Editing a helical minibinder against a Flavobacteriaceae ECF-subfamily RNA polymerase sigma-70 factor

Target sequence: MANQDEFIAKIQEHKGMINKILYLYADSLEERKDLRQEILAAAWKSYPKFENRAKFSTWLYRIGLNVSFMRLRKKERTKSWDTEHTELSTPQSGSLEGKELLAYIMGLLQPIEKSIVMLLIEGYDQQEISEVLGISPGNTRVKIHRLRKKLEDYGVKEIA

Starting binder: MSAVQIFISFLLVVIDVRFGKDDDDDDGSSSSSRSDLFDYLEAKAKKTGIEKALRVIIDFFRN

Computed backbone of the complex, before any changes:
Amino acid sequence: MANQDEFIAKIQEHKGMINKILYLYADSLEERKDLRQEILAAAWKSYPKFENRAKFSTWLYRIGLNVSFMRLRKKERTKSWDTEHTELSTPQSGSLEGKELLAYIMGLLQPIEKSIVMLLIEGYDQQEISEVLGISPGNTRVKIHRLRKKLEDYGVKEIA
Amino acid sequence: MSAVQIFISFLLVVIDVRFGKDDDDDDGSSSSSRSDLFDYLEAKAKKTGIEKALRVIIDFFRN
């Protein structure tokens, strides 16, 4: 049985990863607190089964992203009177700064596309991305191809 | 070049480096380190004079 101190130490080693997930999938400080607690609870519950078969980071990403996607699905059902994929205010490009720039670019992406971008930057290969997301390598390849096309299109539209 | 265009260009480079456009380049898988990617983004931001706008993004992913 894994003990609590070991789990906490591993989580602390990966705080940056957790914070990235929180930023990408929760919009307010309170939502981020709630999401963090949900991720930690799910991770603790699954920790006895981890058995070091994969990297802890890959395992934790899988749990964190799964929790985040389930939260987003619940959130969309609750907002049934909202226009589902119509953003009420999209920031204008131009002189965007730091956090606004990050939010703007990530706002152009579907939740799974945000995950793919994050994992690619973290150095994950196709097989690792497929494992984290729970999709086939072929599906991963298709999604990355479509993501590339989407980014190329946005790059053209952003020409000043 | 706007900060948005530079960051989009960076993401496209990341995709190309990780997945490659050439068919048989997968023998080494992901050859570029995270550090190399961030050095690239930082250098590009400096060349265009927008490093302050991109610093938050660089720090977000570098952590």

The site is largely helical and hydrophobic. The binder's first helix lies along the target's I105, L120, I121 and L151, its second reaches the target's I121 and E122, and its third covers the target's G98 to L102 and K20 to L24. All structures and binding effects here are computed, not measured. Each mutant is built on the running best, initially the starting binder, and edits always refer to binder residues.

With Q5->M + R34->Q, predicted binding is essentially unchanged. In the first helix, methionine extends the contact with the target's E158 to G155 and I159. In the second, glutamine gives up a salt bridge to the target's E122 and hydrogen bonds to the backbone of I121. Gains and losses may cancel, and neither edit is kept.

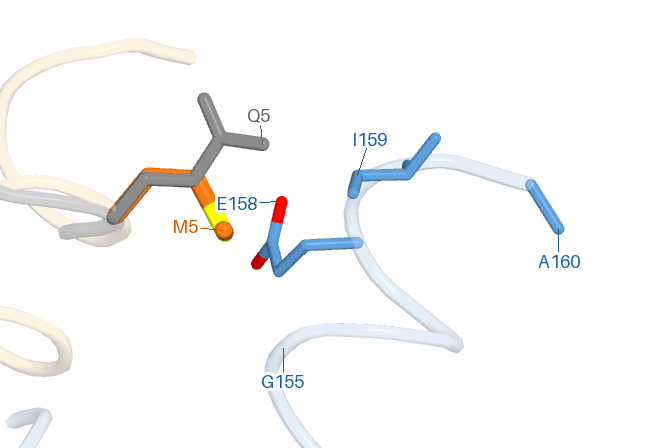
Q5->M beside the target's G155, E158 and I159, with the old side chain gray, the new one orange and target residues blue. The close-ups each come from a single predicted structure, whose polar contacts are dashed; the text goes by what most predictions agree on, which may be fewer bonds.

F10->H + F61->K is predicted to be very harmful, and the binder cannot be placed reliably. Both phenylalanines rested against the target's I121, with F61 also reaching L102 and M106. Polar or charged replacements probably suit this greasy surface poorly, though their separate effects are unknown.

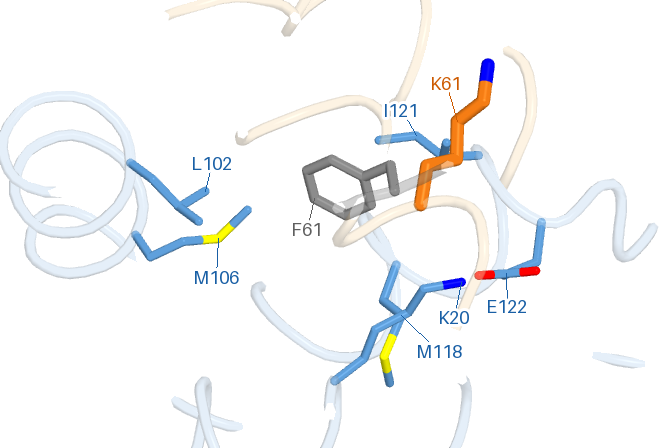
F61->K, laid onto the earlier design's pose, near the target's L102, M106 and I121.

V4->L + R18->F sharply reduces predicted binding and leaves the pose uncertain. V4 sat among the target's L101, Y104 and I105, where leucine might be crowded. R18 hydrogen bonded to the backbone of the target's L120, which a phenylalanine side chain cannot do. Either edit could be responsible.

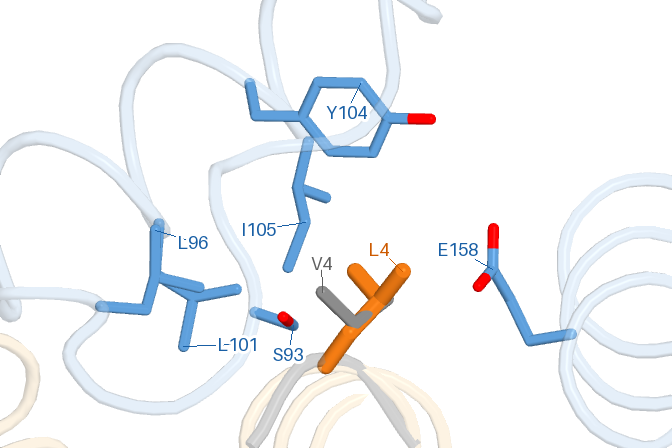
V4->L among the target's L101, Y104 and I105.

For Q5->K + F38->A, the modelled interaction gets weaker, with no trustworthy pose. Lysine might seem a good partner for the target's E158, but the second helix also loses the ring that covered the target's I121. That loss is a plausible cause, though it is not isolated.

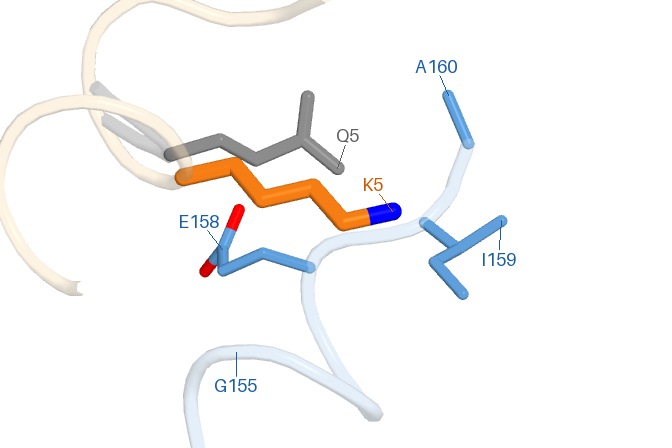
Q5->K near the target's G155, E158 and I159.

L11->K + R18->Q is predicted to be strongly deleterious, and again no dependable complex emerges. L11 lay against the target's L151, a hydrophobic setting where a charge is probably costly. Glutamine can donate hydrogen bonds, but may be too short to reach the backbone that R18 held.

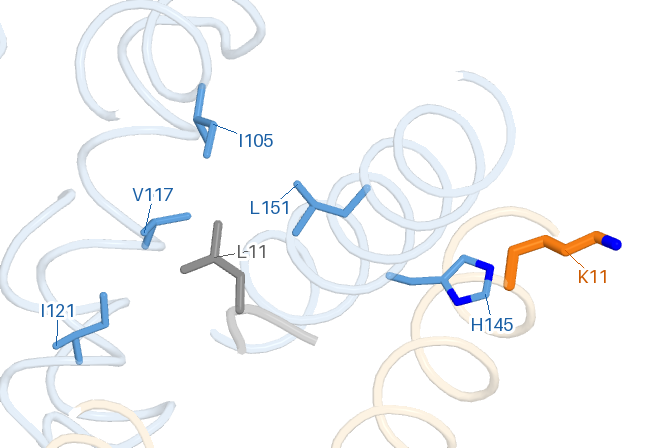
L11->K, laid onto the earlier design's pose, near the target's V117, I121 and L151.

R34->K + A53->D improves predicted binding and becomes the running best. Lysine retains the salt bridge to the target's E122, still near the like-charged K20, while leaving I121. In the third helix, alanine's backbone hydrogen bond to the target's G98 gives way to an aspartate that only brushes L96, E97 and G98. These contacts do not explain the gain.

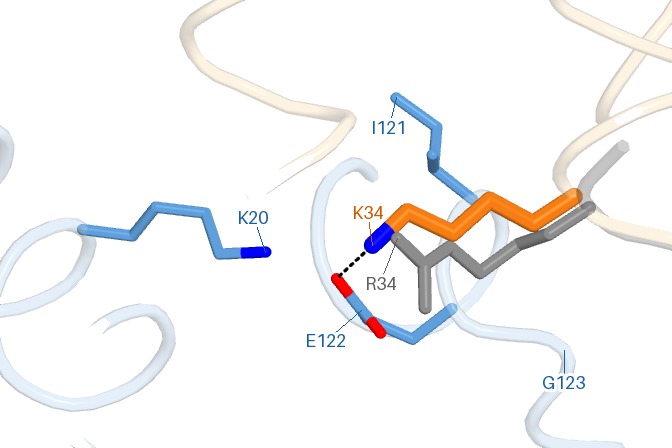
R34->K beside the target's K20, I121 and E122.

I15->L + F61->W is predicted to be neutral and is not carried forward. Leucine trades the target's L147 for L120 while staying on R148. Tryptophan keeps the target's I121 and adds M118, but loses L102, M106 and the backbone hydrogen bond to K20. Although some contacts elsewhere also fade, this exchange of one hydrophobic pair for another appears tolerated.

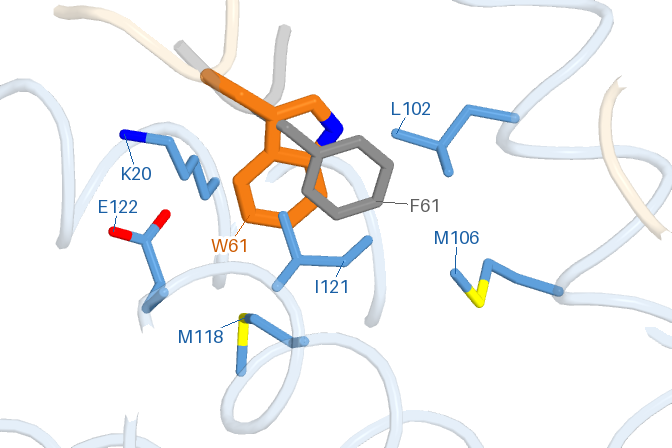
F61->W near the target's K20, M118 and I121.

With V14->L + L37->M, the modelled interface deteriorates. L14 meets the target's L120 and I121 just as valine did, and position 37 loses its marginal touch on I121. The binder's L11 gains contacts, but R18 loses its hydrogen bond to the target's L120 and F61 leaves M106. Extra bulk at 14 may be shifting the helix.

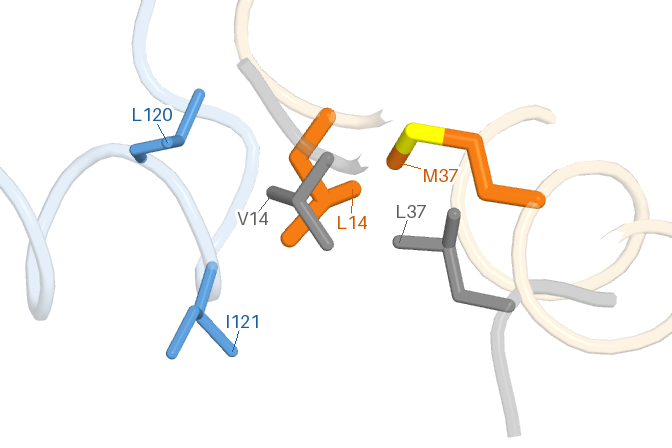
V14->L + L37->M beside the target's L120 and I121.

R18->W + V56->N greatly weakens the modelled interaction, leaving no convincing pose. In the running best, R18 hydrogen bonds to the backbone of the target's L120 and I121, an arrangement tryptophan is unlikely to reproduce. Asparagine also replaces a nonpolar contact with the target's G98 and K99, so both edits are suspect.

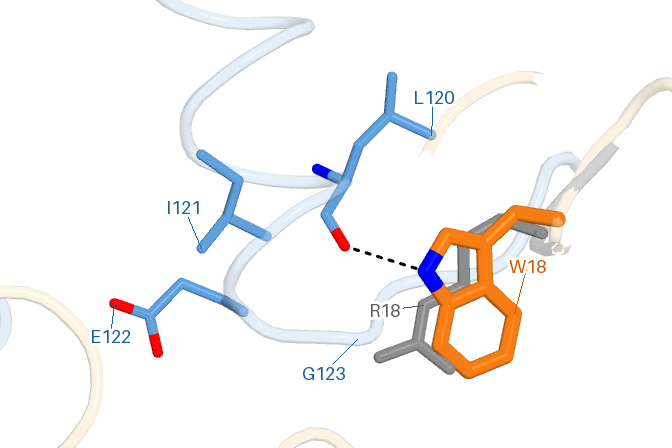
R18->W next to the target's L120, I121 and G123.

L54->Y + F61->I is predicted to be harmful. Position 54 only grazed the target's L101, and tyrosine finds no lasting partner. Isoleucine at 61 keeps the target's I121 and the backbone bond to K20 but misses L102 and M106, while the binder's V56 slips off G98 and K99. The smaller side chain probably underfills this patch.

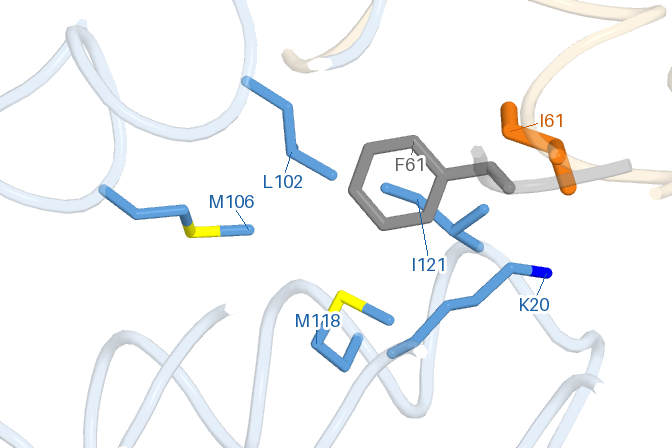
F61->I near the target's L102, M106 and I121.

L12->A + V56->F is predicted to be beneficial, and both edits enter the running best. Alanine keeps contact with the target's R148 but drops L151 and E152, while the binder's D16 now packs against R148 and L11 reaches V117. Phenylalanine at 56 adds the target's L102 to G98 and K99. Broader hydrophobic cover is an attractive explanation, although trimming position 12 may contribute.

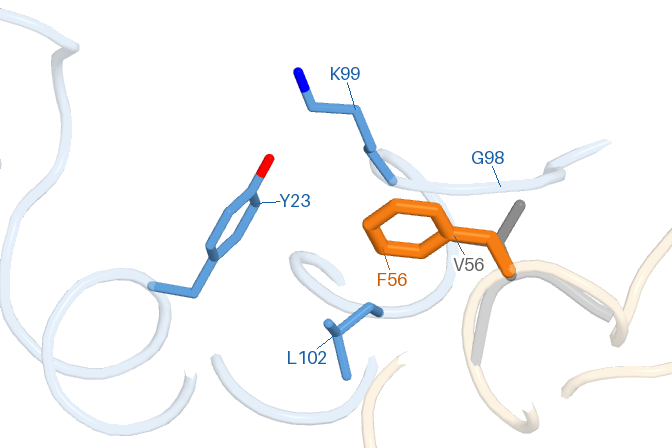
V56->F against the target's G98, K99 and L102.

After R18->K + I57->S, predicted binding is reduced. Lysine preserves the charge and touches the target's L120, yet loses the backbone hydrogen bonds and the G123 contact. This suggests that arginine's branched guanidinium offers more than charge. Serine also gives up the target's L101, retaining only L102, so the cost may be shared.

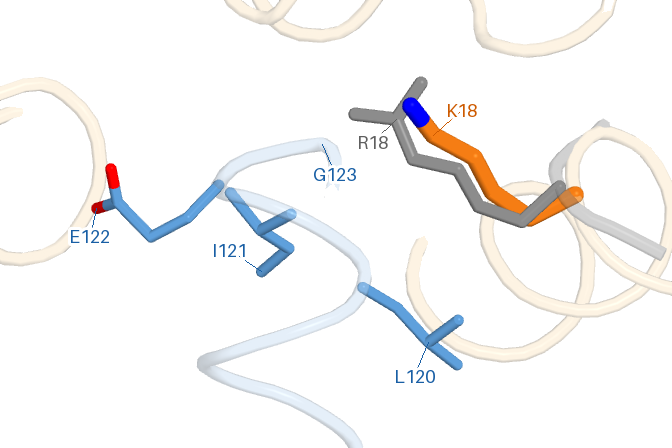
R18->K beside the target's L120, I121 and G123.

F7->Y + F61->Y makes the modelled interaction much weaker. Y7 spreads from the target's I105 onto L102 and M106, while Y61 loses L102 and retains I121. The binder's L11 also leaves the target's V117. Burying hydroxyl groups on this nonpolar surface is probably unfavorable, even where a ring gains neighbors.

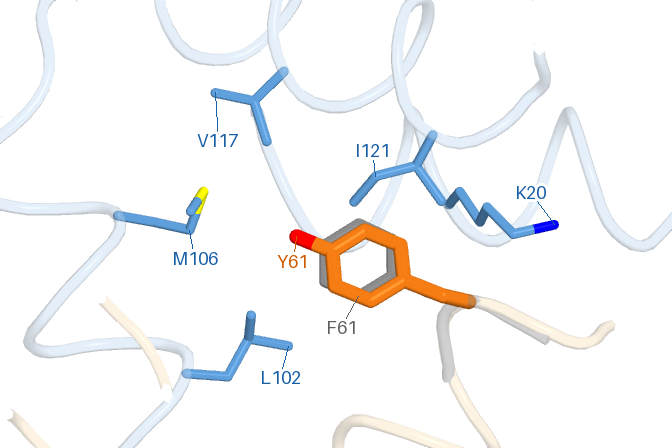
F61->Y near the target's L102, M106 and I121.

A12->V + F56->Y leaves predicted binding about the same, so the running best stands. Valine recovers the target's L151 and E152 with no evident net benefit. Tyrosine keeps phenylalanine's contacts with the target's G98, K99 and L102, perhaps because this position lets a hydroxyl reach water.

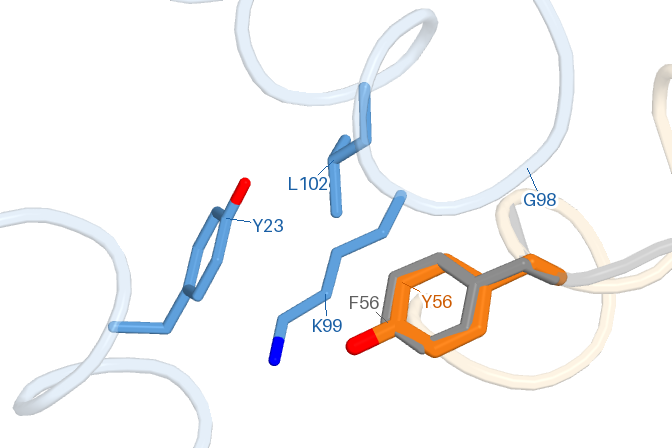
F56->Y beside the target's G98, K99 and L102.

S2->F + V4->G is predicted to be harmless, but is not adopted. Serine in the N-terminal loop only skimmed the target's E158, and phenylalanine settles against nothing. Glycine surrenders valine's packing against the target's L101 and Y104, suggesting that this end of the helix contributes less than its contacts imply.

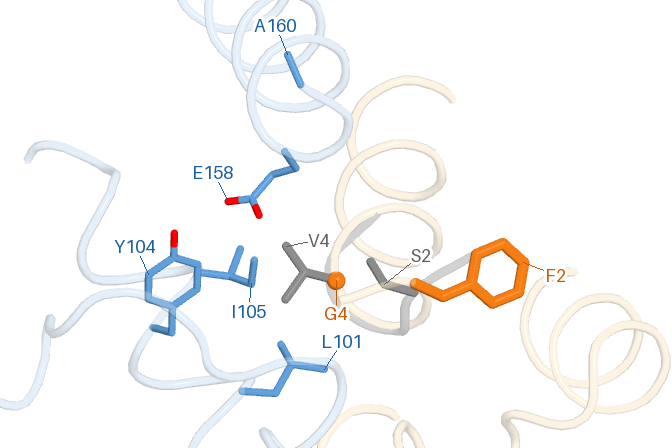
S2->F + V4->G near the target's L101, Y104 and E158.

With F19->E + S32->V, the modelled interface improves, and the pair joins the running best. Phenylalanine lay against the target's L120, D125, Q126 and I144. Glutamate keeps I144 and hydrogen bonds to Q126, which may suit this partly polar rim better. Loop position 32 has no persistent target contact before or after, though an indirect effect remains possible.

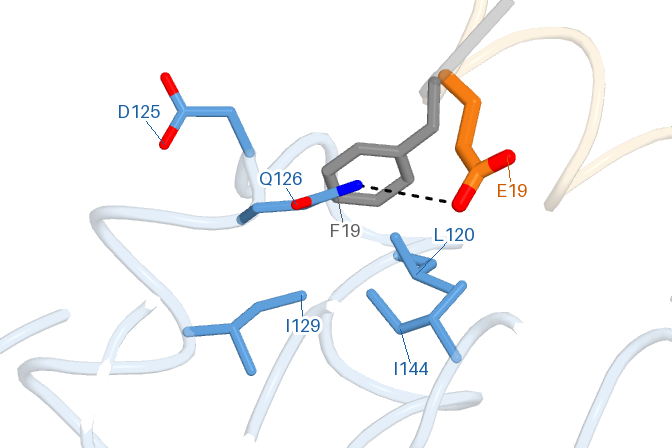
F19->E beside the target's Q126 and I144.

The best design overall carries L12->A + F19->E + S32->V + R34->K + A53->D + V56->F. Its predicted binding is greatly improved over the start, and its interface is modelled with confidence.

Final binder: MSAVQIFISFLAVVIDVREGKDDDDDDGSSSVSKSDLFDYLEAKAKKTGIEKDLRFIIDFFRN

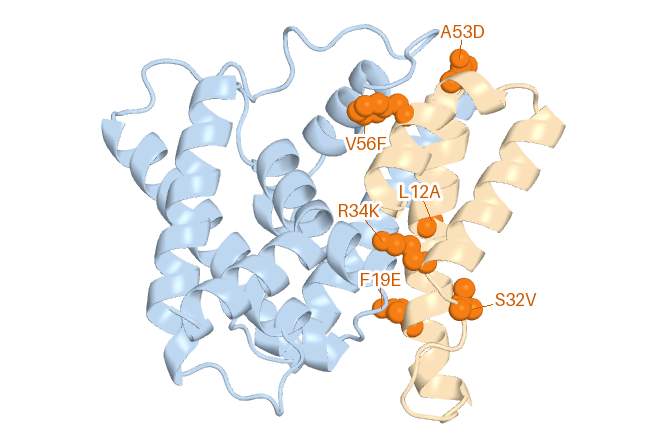
The whole final complex, with the target pale blue, the binder pale orange and side chains that differ from the start as orange spheres.

Because every mutant pairs edits, lessons about single positions remain inferences. The predictions favor a hydrophobic face over the target's L101, L102, I105, V117, L120, I121 and L151, supplied by the binder's F7, L11, V14, F38, I57, F60 and F61, with I15 against the target's L147. They favor an aromatic ring at binder position 56 and a large nonpolar ring at 61, where tryptophan appears tolerated. Position 12 can be small, and position 4 seems able to lose its side chain.

Around that face, the favored polar contacts are binder R18 to the backbone of the target's L120 and I121, D16 to R148, E19 to Q126 and K34 to E122. Every mutant replacing R18 has weaker predicted binding, so arginine is the safest choice there. The predictions also argue against polar or charged side chains at binder positions 7, 10, 11, 57 and 61, shrinking F38 or F61, and enlarging V14.